Side-chain changes in a nanobody designed against Comamonas NT5C

The starting design was a 119-residue nanobody (VHH), modelled against a patch of helix and loop on the deoxypyrimidine-specific 5' nucleotidase type C protein (NT5C) from Comamonas.

Target sequence: MTSSKYGPNKLAEQCSRVIFLDFDGVLHPPRAIAGARPPLEPHEIRAGWPGTFQHLGILADLLQKHSNIAVVVSSSWRIFLNDAQLGELLAPIARWYGGSIGNPQIGRDVAIRAWLELNAITDYVVLDDKPKFFPGPPGSWPTLILCESETGISDISVQQKLRDWMNLHTDSMSTATEGELRLLGQEPQRAEPV

Starting design: QLQLVESGGGLVQAGGSLRLSCTASGRSAIMGWFRQGPGKEREFVALIVIIRDKTYYADSVKGRFTISRDNAKNTLYLQMNSLKSEDTAVYYCAADTSRGGFSNPFEYWGKGTRVTVSS

Predicted structure:
């Protein structure tokens, strides 16, 4: 009896900007849970694993002002949980929830790149704590926001990098428009005073 | 309902080559090859994002395997060269049909074709 009411939000499917979201080391610190079988239901997770998603509220607060961002799950938790179950865990950000990067048998880097190509997305960030999942020469992953595992998104510098990306198009569009407006004889507004 | 039919499996000596085919009954957005060896879990082999003609490979097969597609025949291929005993598996074609259908697992699967690599 699987309900689709927790599935990806249709508004998120129309977004042009994407956050690929890991869980462990991003939304909560790593836990010493050895050998435990993963639970089948989100309520079992909360009951058995206190502190799970303790930083999710930070992400929810950052998202509040943005209607053109989708959150797509890249976590290995998709091995054990389908998209509706992942959505139930992410209920505080449900209106931005865009599903997952799909089959966990595909490596995280390949899955993200294929997802981007399939959905024609070029404007994204990756929020993850494990650089080993993002191989290649320097510059291969220019939008990776790397978290420290113990602090995750609670780290102020991580939050600032995410905020900078969230606001980038406003500043970048103003800069590009400034050049075009000068050609057309208009003086663009300068960046805000510090 | 998308139907996928694999063919081209068989017995081949190590170092040899084999080409697998997968004929699809309709359009899809993404297609791929997966395999399951004896006593092992199913694993990713290769993937193609159809509209972008972009291909991706598992590290274990890079440089040896090539995924390709014939749009006119609606057929996906896997060219397998320099085969090793570790490549012995049932090979499955898989597909997703919608832009948002990069799902877990993929929506549609073939019945598989067996490849046996002898030493």
């Amino acid at each position: 009896m699987t309900s689709s009411k927790y599935g990806p939000n249709k508004l998120a499917e129309q977004c042009s900007r994407v956050i690929f979201l890991d869980f462990d080391g991003v939304l909560h610190p790593p836990r010493a849970i050895a050998g435990a079988r993963p639970p089948l239901e989100p309520h079992e997770i909360r009951a058995g694993w206190p502190g799970t998603f303790q930083h999710l509220g930070i992400l929810a607060d950052l998202l509040q002002k943005h209607s053109n961002i989708a959150v797509v799950v890249s976590s290995s938790w998709r091995i054990f949980l389908n998209d509706a179950q992942l959505g139930e865990l992410l209920a505080p950000i449900a209106r931005w929830y865009g599903g997952s990067i799909g089959n966990p048998q595909i490596g995280r880097d390949v899955a993200i790149r294929a997802w981007l190509e399939l959905n024609a997305i070029t404007d994204y960030v990756v929020l993850d704590d494990k650089p080993k999942f993002f191989p290649g020469p320097p510059g291969s992953w220019p939008t990776l926001i790397l978290c420290e595992s113990e602090t995750g998104i609670s780290d102020i510098s991580v939050q600032q990098k995410l905020r900078d990306w969230m606001n980038l198009h406003t500043d970048s569009m103003s800069t590009a428009t400034e050049g075009e407006l000068r050609l057309l004889g208009q003086e663009p507004q300068r960046a805000e005073p510090v | 309902q998308l139907q996928l039919v694999e063919s081209g499996g068989g017995l081949v000596q190590a170092g040899g080559s084999l080409r697998l085919s997968c004929t699809a009954s309709g359009r899809s957005a993404i297609m791929g090859w997966f395999r399951q060896g004896p006593g092992k879990e199913r694993e990713f082999v290769a993937l193609i994002v159809i509209i972008r003609d972009k291909t991706y490979y598992a590290d274990s097969v890079k440089g040896r395997f090539t995924i390709s597609r014939d749009n006119a025949k609606n057929t996906l291929y896997l060219q397998m060269n320099s085969l090793k005993s570790e490549d012995t598996a049932v090979y499955y074609c898989a597909a997703d049909t919608s832009r948002g259908g990069f799902s877990n697992p993929f929506e549609y699967w073939g019945k598989g074709t067996r490849v046996t690599v002898s030493s």

All structures and effects on binding came from computational prediction, and none was measured. Residues were numbered sequentially along each chain, without an antibody numbering scheme.

Binder Phe34, Phe44 and Leu47 gathered around target Ile106, and the backbone of binder Arg42 hydrogen-bonded to target Gln105. Binder Val49, Arg52, Lys54 and Tyr56 lay along the target's helical stretch from Val110 to Leu118. In the binder's long third loop, Phe102 rested against target Ile101, Ala111, Trp115 and Leu118. Each trial modified the best design so far, called the template.

In trial 1, Gly100Ile and Asn104Trp, introduced together, were predicted to impair binding. Binder Gly100 had only grazed target Asn119, while Asn104 had hydrogen-bonded to the backbone of target Arg78 and lain against target Gly102. The variant could not be placed reliably, and the effects of the two larger side chains could not be separated.

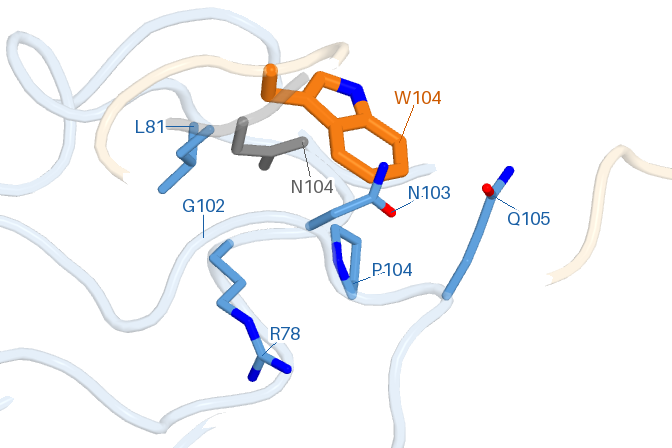
Asn104Trp overlaid on the earlier pose, with the old side chain gray, the new one orange and target residues, including Arg78 and Gly102, blue. Dashes in these pictures mark polar contacts in a single prediction; the description keeps to bonds found in a majority of the models.

In trial 2, with Pro105Asp, predicted binding was impaired. Binder Pro105 had made no stable contact with the target, and the variant had no dependable pose, so the contacts offered no explanation. The proline may have helped to hold the loop in shape.

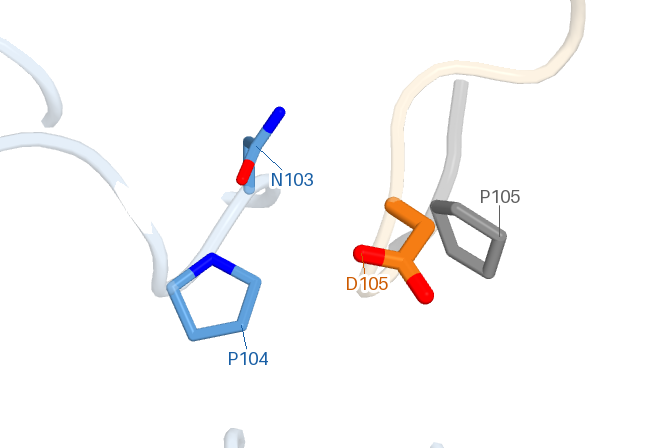
Pro105Asp with target Asn103 and Pro104.

Trial 3 tested Asn104Trp alone, which counted as a loss for predicted binding. Tryptophan lacks the amide with which asparagine could bond to the backbone of target Arg78, and no reliable new arrangement emerged. This change was therefore enough to harm the starting design, which remained the template.

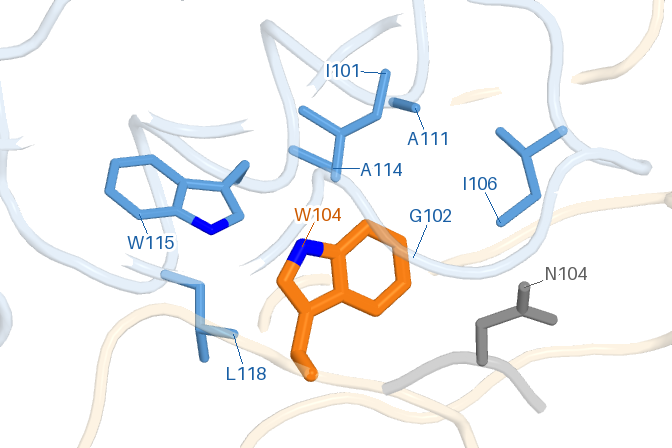
Asn104Trp overlaid on the earlier pose, with target Ile101, Ile106, Trp115 and Leu118.

For the binder carrying Tyr56Trp and Asn104Trp in trial 4, the modelled association was favored over that of the template. Binder Trp56 retained the tyrosine's contacts with target Val110, Arg113 and Ala114 and added Glu117, but gave up a hydrogen bond to the Arg113 backbone. Binder Trp104 left target Arg78 and Gly102 for Asn103, Pro104 and Gln105, while binder Phe102 lost target Ile101 and Leu118. Comparison with trial 3 suggested that the broader ring at position 56 helped the binder accommodate Trp104, although Tyr56Trp was never tested alone. Both changes were carried forward.

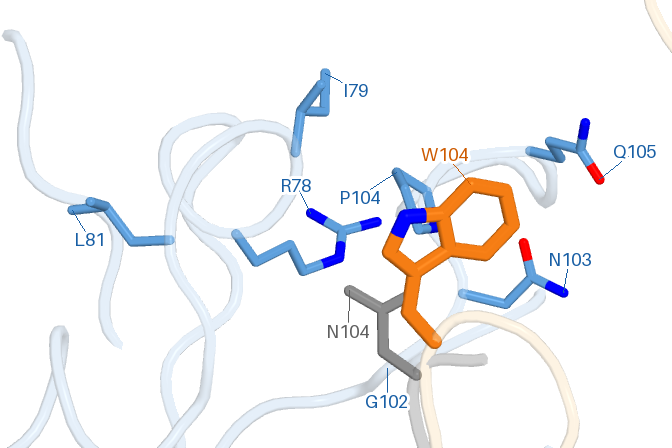
Asn104Trp with target Arg78, Asn103, Pro104 and Gln105.

When introduced in trial 5, Ser103Gly improved predicted binding and was kept. The serine had scarcely reached target Asn103, whereas the glycine backbone hydrogen-bonded to target Asn119. Glycine's conformational freedom probably let the loop settle differently, since binder Phe102 and Trp104 also acquired new neighbors.

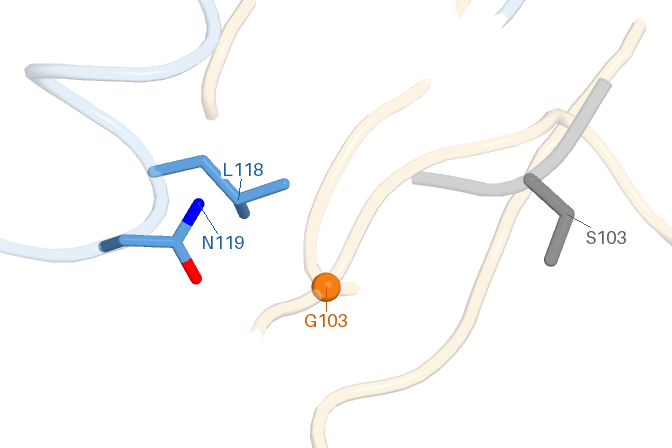
Ser103Gly with target Leu118 and Asn119, the old binder overlaid on the new pose.

Under Gly100Ile and Phe102Leu in trial 6, predicted binding was severely impaired. Binder position 100 went from no stable contact to a glancing one with target Gly98. Binder Phe102 had lain among target Glu13, Ala70, Val72, Gly98, Trp115 and Asn119. The leucine instead met target Gly102, Ala111 and Ala114 and made backbone hydrogen bonds with Ile101 and Asn103. The binder shifted, losing the hydrogen bonds from its Gly103 and Trp104 and the contact between its Leu47 and target Ala114. Neither change could be blamed individually.

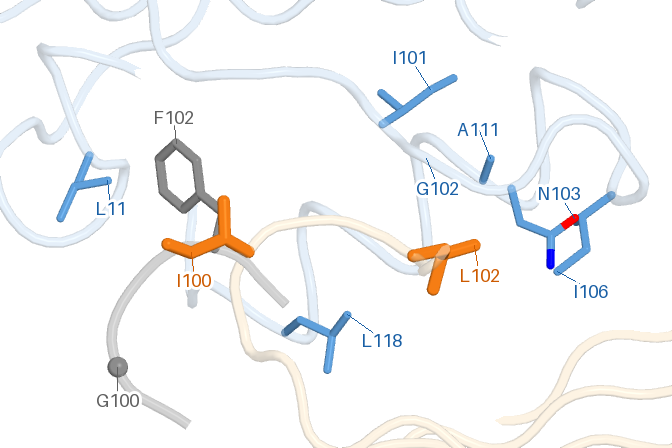
Phe102Leu and Gly100Ile with target Ile101, Gly102, Asn103 and Ala111, the old binder overlaid on the new pose.

In trial 7, Trp104Tyr amounted to a large loss in predicted binding. In this template, the tryptophan had hydrogen-bonded to the backbone of target Ile101 and nestled among Ile101, Gly102, Ile106, Ala114, Trp115 and Leu118. Tyrosine kept only target Gly102, and the binder moved. The smaller, more polar ring apparently could not cover this largely hydrophobic surface.

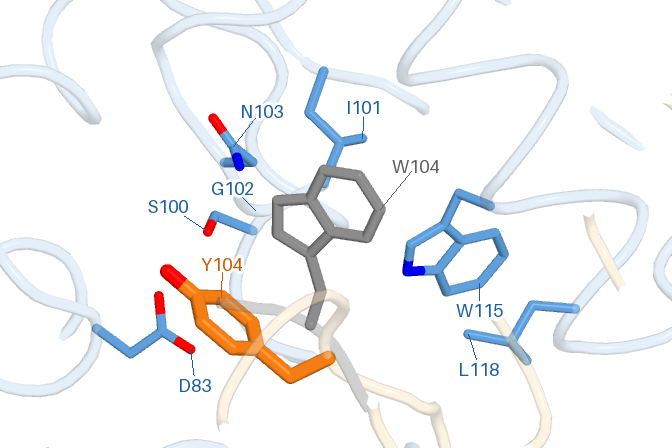
Trp104Tyr with target Ile101, Gly102, Trp115 and Leu118.

With Ala29Ser and Phe106Val in trial 8, the computed association was favored over that of the template. Binder residue 29 merely brushed target Leu118 before and after. Binder Phe106 had pressed against target Ile106, whereas valine only skimmed target Asn103. The pose shifted, and the backbones of binder Arg42, Arg99 and Gly100 gained hydrogen bonds to target Gln105, Asn119 and Gly102, respectively, at the cost of some packing by binder Phe34 and Leu47. Removing the ring may have made room for this fit, but the changes were not separated. Both entered the template.

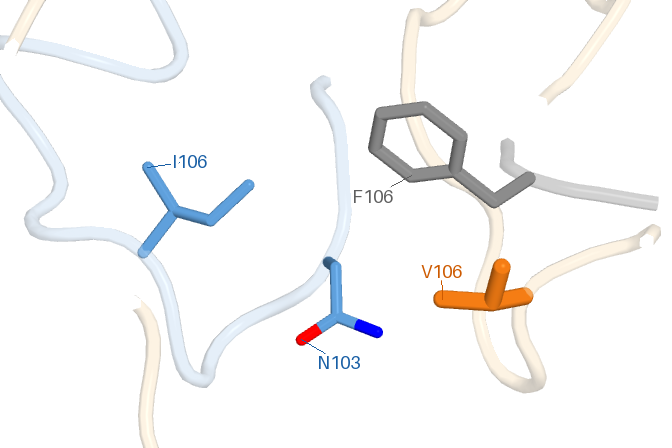
Phe106Val with target Asn103 and Ile106.

Introducing Lys54Arg and Gly103Ala in trial 9 impaired predicted binding. Arginine preserved the lysine's contact with target Glu117 and added a salt bridge to it. Alanine kept the backbone hydrogen bond that glycine by then made to target Asn103, while binder Ile30 lost contact with target Leu118. These contacts did not readily explain the decline, which occurred despite the new charge pair.

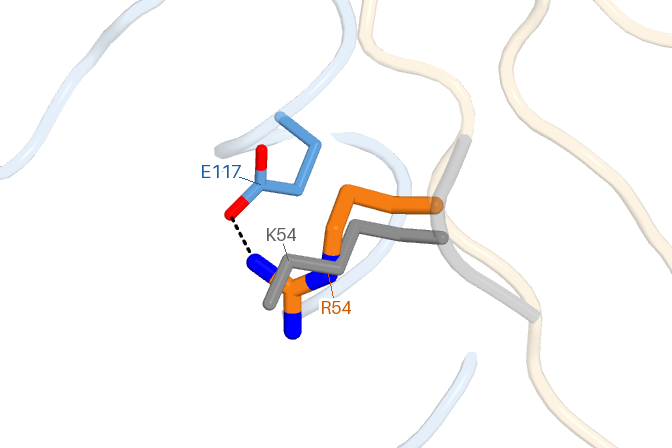
Lys54Arg with target Glu117.

Under Ser29Val and Val49Lys in trial 10, predicted binding was greatly impaired. Binder Ser29 had been marginal to the interface, but Val49 had sat against target Ala114, Glu117 and Leu118. The variant had no trustworthy pose. A long, charged side chain on that partly hydrophobic helix face was a plausible cause, though it was not tested alone.

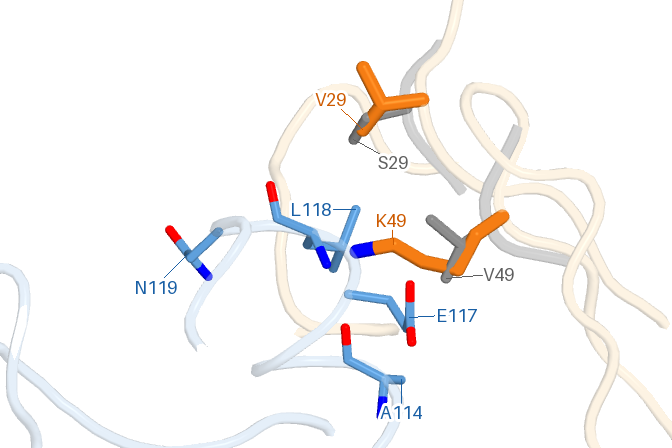
Val49Lys and Ser29Val overlaid on the earlier pose, with target Ala114, Glu117, Leu118 and Asn119.

In trial 11, Ser98Phe with Gly100Asn was a major setback for predicted binding. Binder Ser98 had lightly touched target Leu118, and binder Gly100 had paired backbone to backbone with target Gly102. The variant could not be positioned with confidence. Added bulk at either site may have disturbed the loop's close approach.

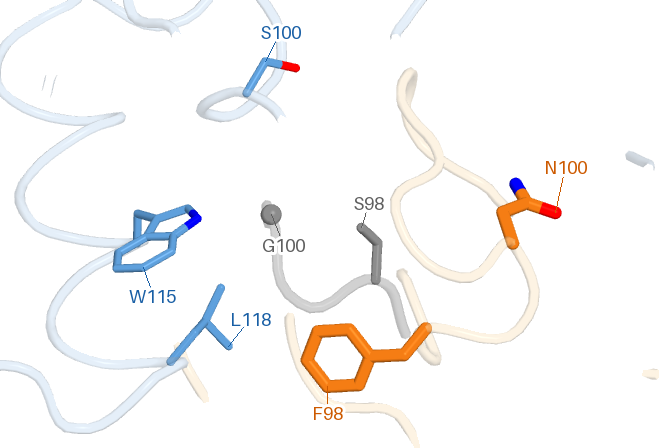
Gly100Asn and Ser98Phe overlaid on the earlier pose, with target Ser100, Trp115 and Leu118.

For the binder carrying Arg99Phe and Val106Ile in trial 12, the modelled association was strongly disfavored relative to the template. Binder Arg99 had lain against target Glu13 and hydrogen-bonded to target Asn119 and the Gly98 backbone, while binder Val106 had made little contact. No reliable pose emerged. Loss of the arginine's polar group seemed the likelier cause, although crowding by isoleucine remained possible.

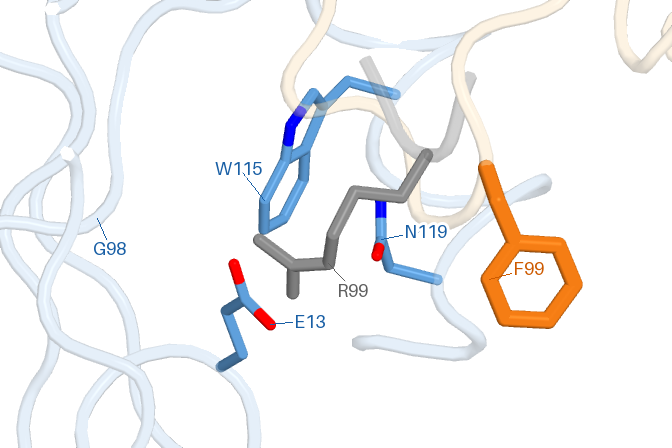
Arg99Phe with target Glu13, Gly98, Trp115 and Asn119.

When introduced alone in trial 13, Arg99Tyr sharply impaired predicted binding. The backbone hydrogen bond to target Asn119 survived, but the tyrosine turned toward target Pro8 and Asn9 and lost the arginine's other contacts. Binder Leu47 and Phe102 also parted from target Ile106. Together with trial 12, this suggested that an aromatic ring could not replace a flexible, positive side chain near target Glu13.

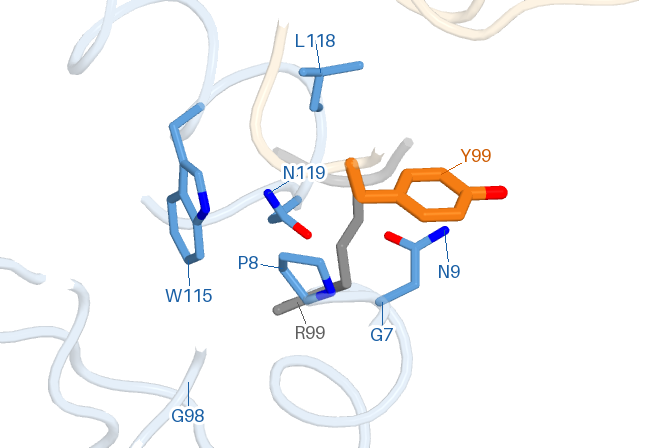
Arg99Tyr with target Pro8, Asn9, Gly98 and Asn119.

With Leu47Lys in trial 14, predicted binding was severely impaired. The leucine had rested on target Ile106, and the variant found no dependable placement. Lysine probably put an unpaired charge into the hydrophobic center of the interface.

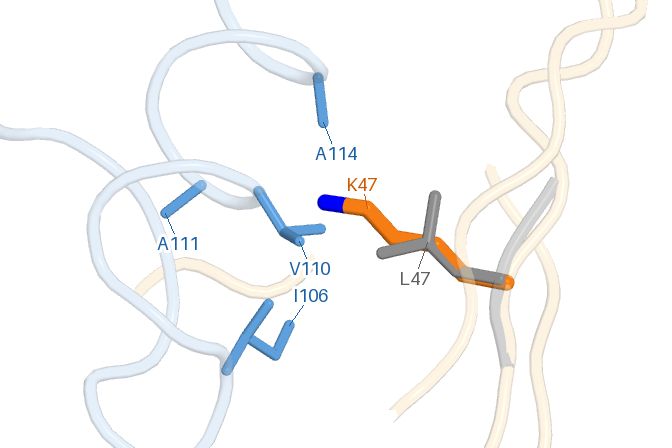
Leu47Lys overlaid on the earlier pose, with target Ile106, Val110, Ala111 and Ala114.

In trial 15, Gly100Lys counted as a gain for predicted binding and was carried forward. Lysine retained the glycine's backbone pairing with target Gly102 and added a salt bridge to target Asp83, a hydrogen bond to target Ser100 and packing against target Ile101 and Gly102. Binder Leu47 gained target Val110, while binder Ile30 lost target Leu118. Lysine seemed to suit this site because its hydrocarbon stem had a surface to lie on and its charged tip had partners.

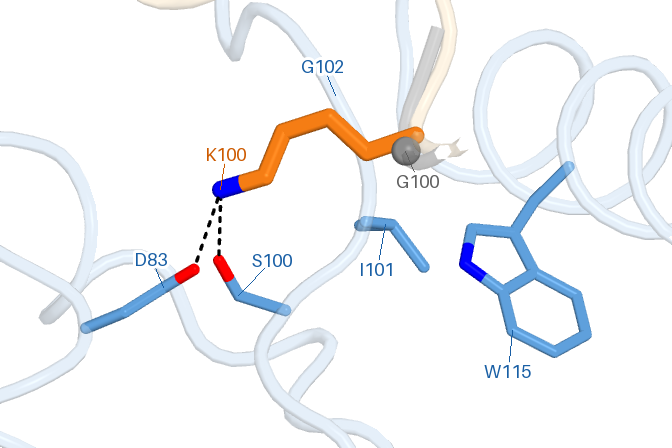
Gly100Lys with target Asp83, Ser100, Ile101 and Gly102.

For the binder carrying Phe102Leu in trial 16, the predicted association was about on par with the template, which was retained. Leucine reproduced both the backbone pairing with target Asn103 and the contact with target Ile106. Elsewhere, binder Trp56 and Arg99 gained packing, while binder Phe44 and Leu47 lost target Val110. The ring thus appeared dispensable here. The contrast with trial 6 could reflect either Gly100Ile or that template's different loop arrangement.

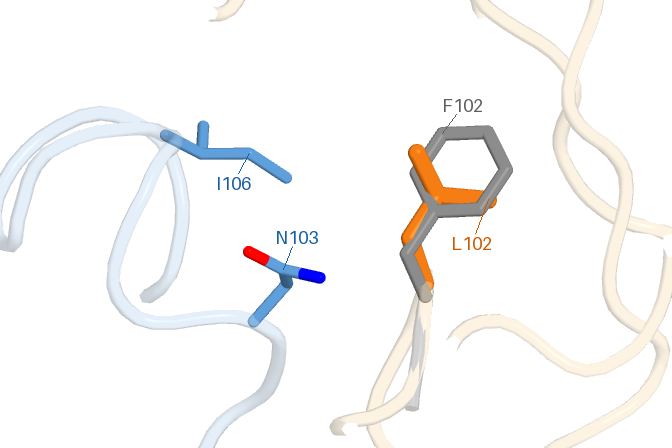
Phe102Leu with target Asn103 and Ile106.

The best design was that of trial 15, carrying Ala29Ser, Tyr56Trp, Gly100Lys, Ser103Gly, Asn104Trp and Phe106Val. Its predicted binding was far better than that of the starting design, and its interface was modelled with confidence.

Final design: QLQLVESGGGLVQAGGSLRLSCTASGRSSIMGWFRQGPGKEREFVALIVIIRDKTWYADSVKGRFTISRDNAKNTLYLQMNSLKSEDTAVYYCAADTSRKGFGWPVEYWGKGTRVTVSS

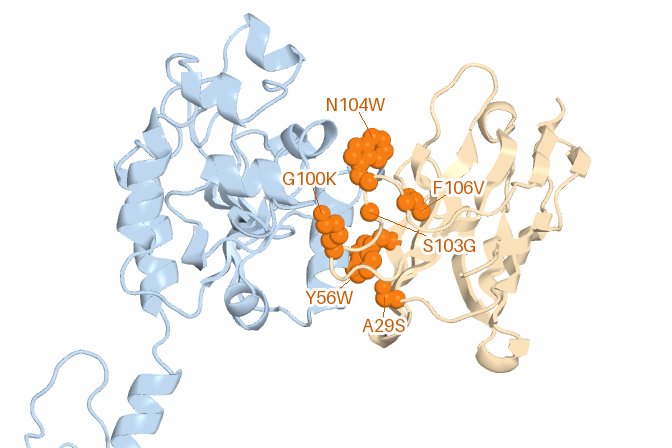
The final complex, with the target pale blue, the binder pale orange and side chains that differ from the start as orange spheres.

Overall, the predictions favored a binder that covered target Ile106, Val110, Ala114 and Leu118 with hydrophobic side chains, supplied by its Phe34, Phe44, Leu47, Val49 and Trp56, with either phenylalanine or leucine at position 102. They favored long, positive side chains at binder positions 99 and 100, facing target Glu13 and Asp83, and a loop backbone able to bond with target Gly102 and Asn103, apparently helped by binder Gly103. Binder Trp104, which finally lay against target Ile79 and Asn103 to Gln105, was favored only alongside Trp56, and Ser29 and Val106 were supported only as a pair. The predictions argued against lysine at binder position 47 and probably 49, aromatic residues at 99, tyrosine at 104 and aspartate in place of Pro105.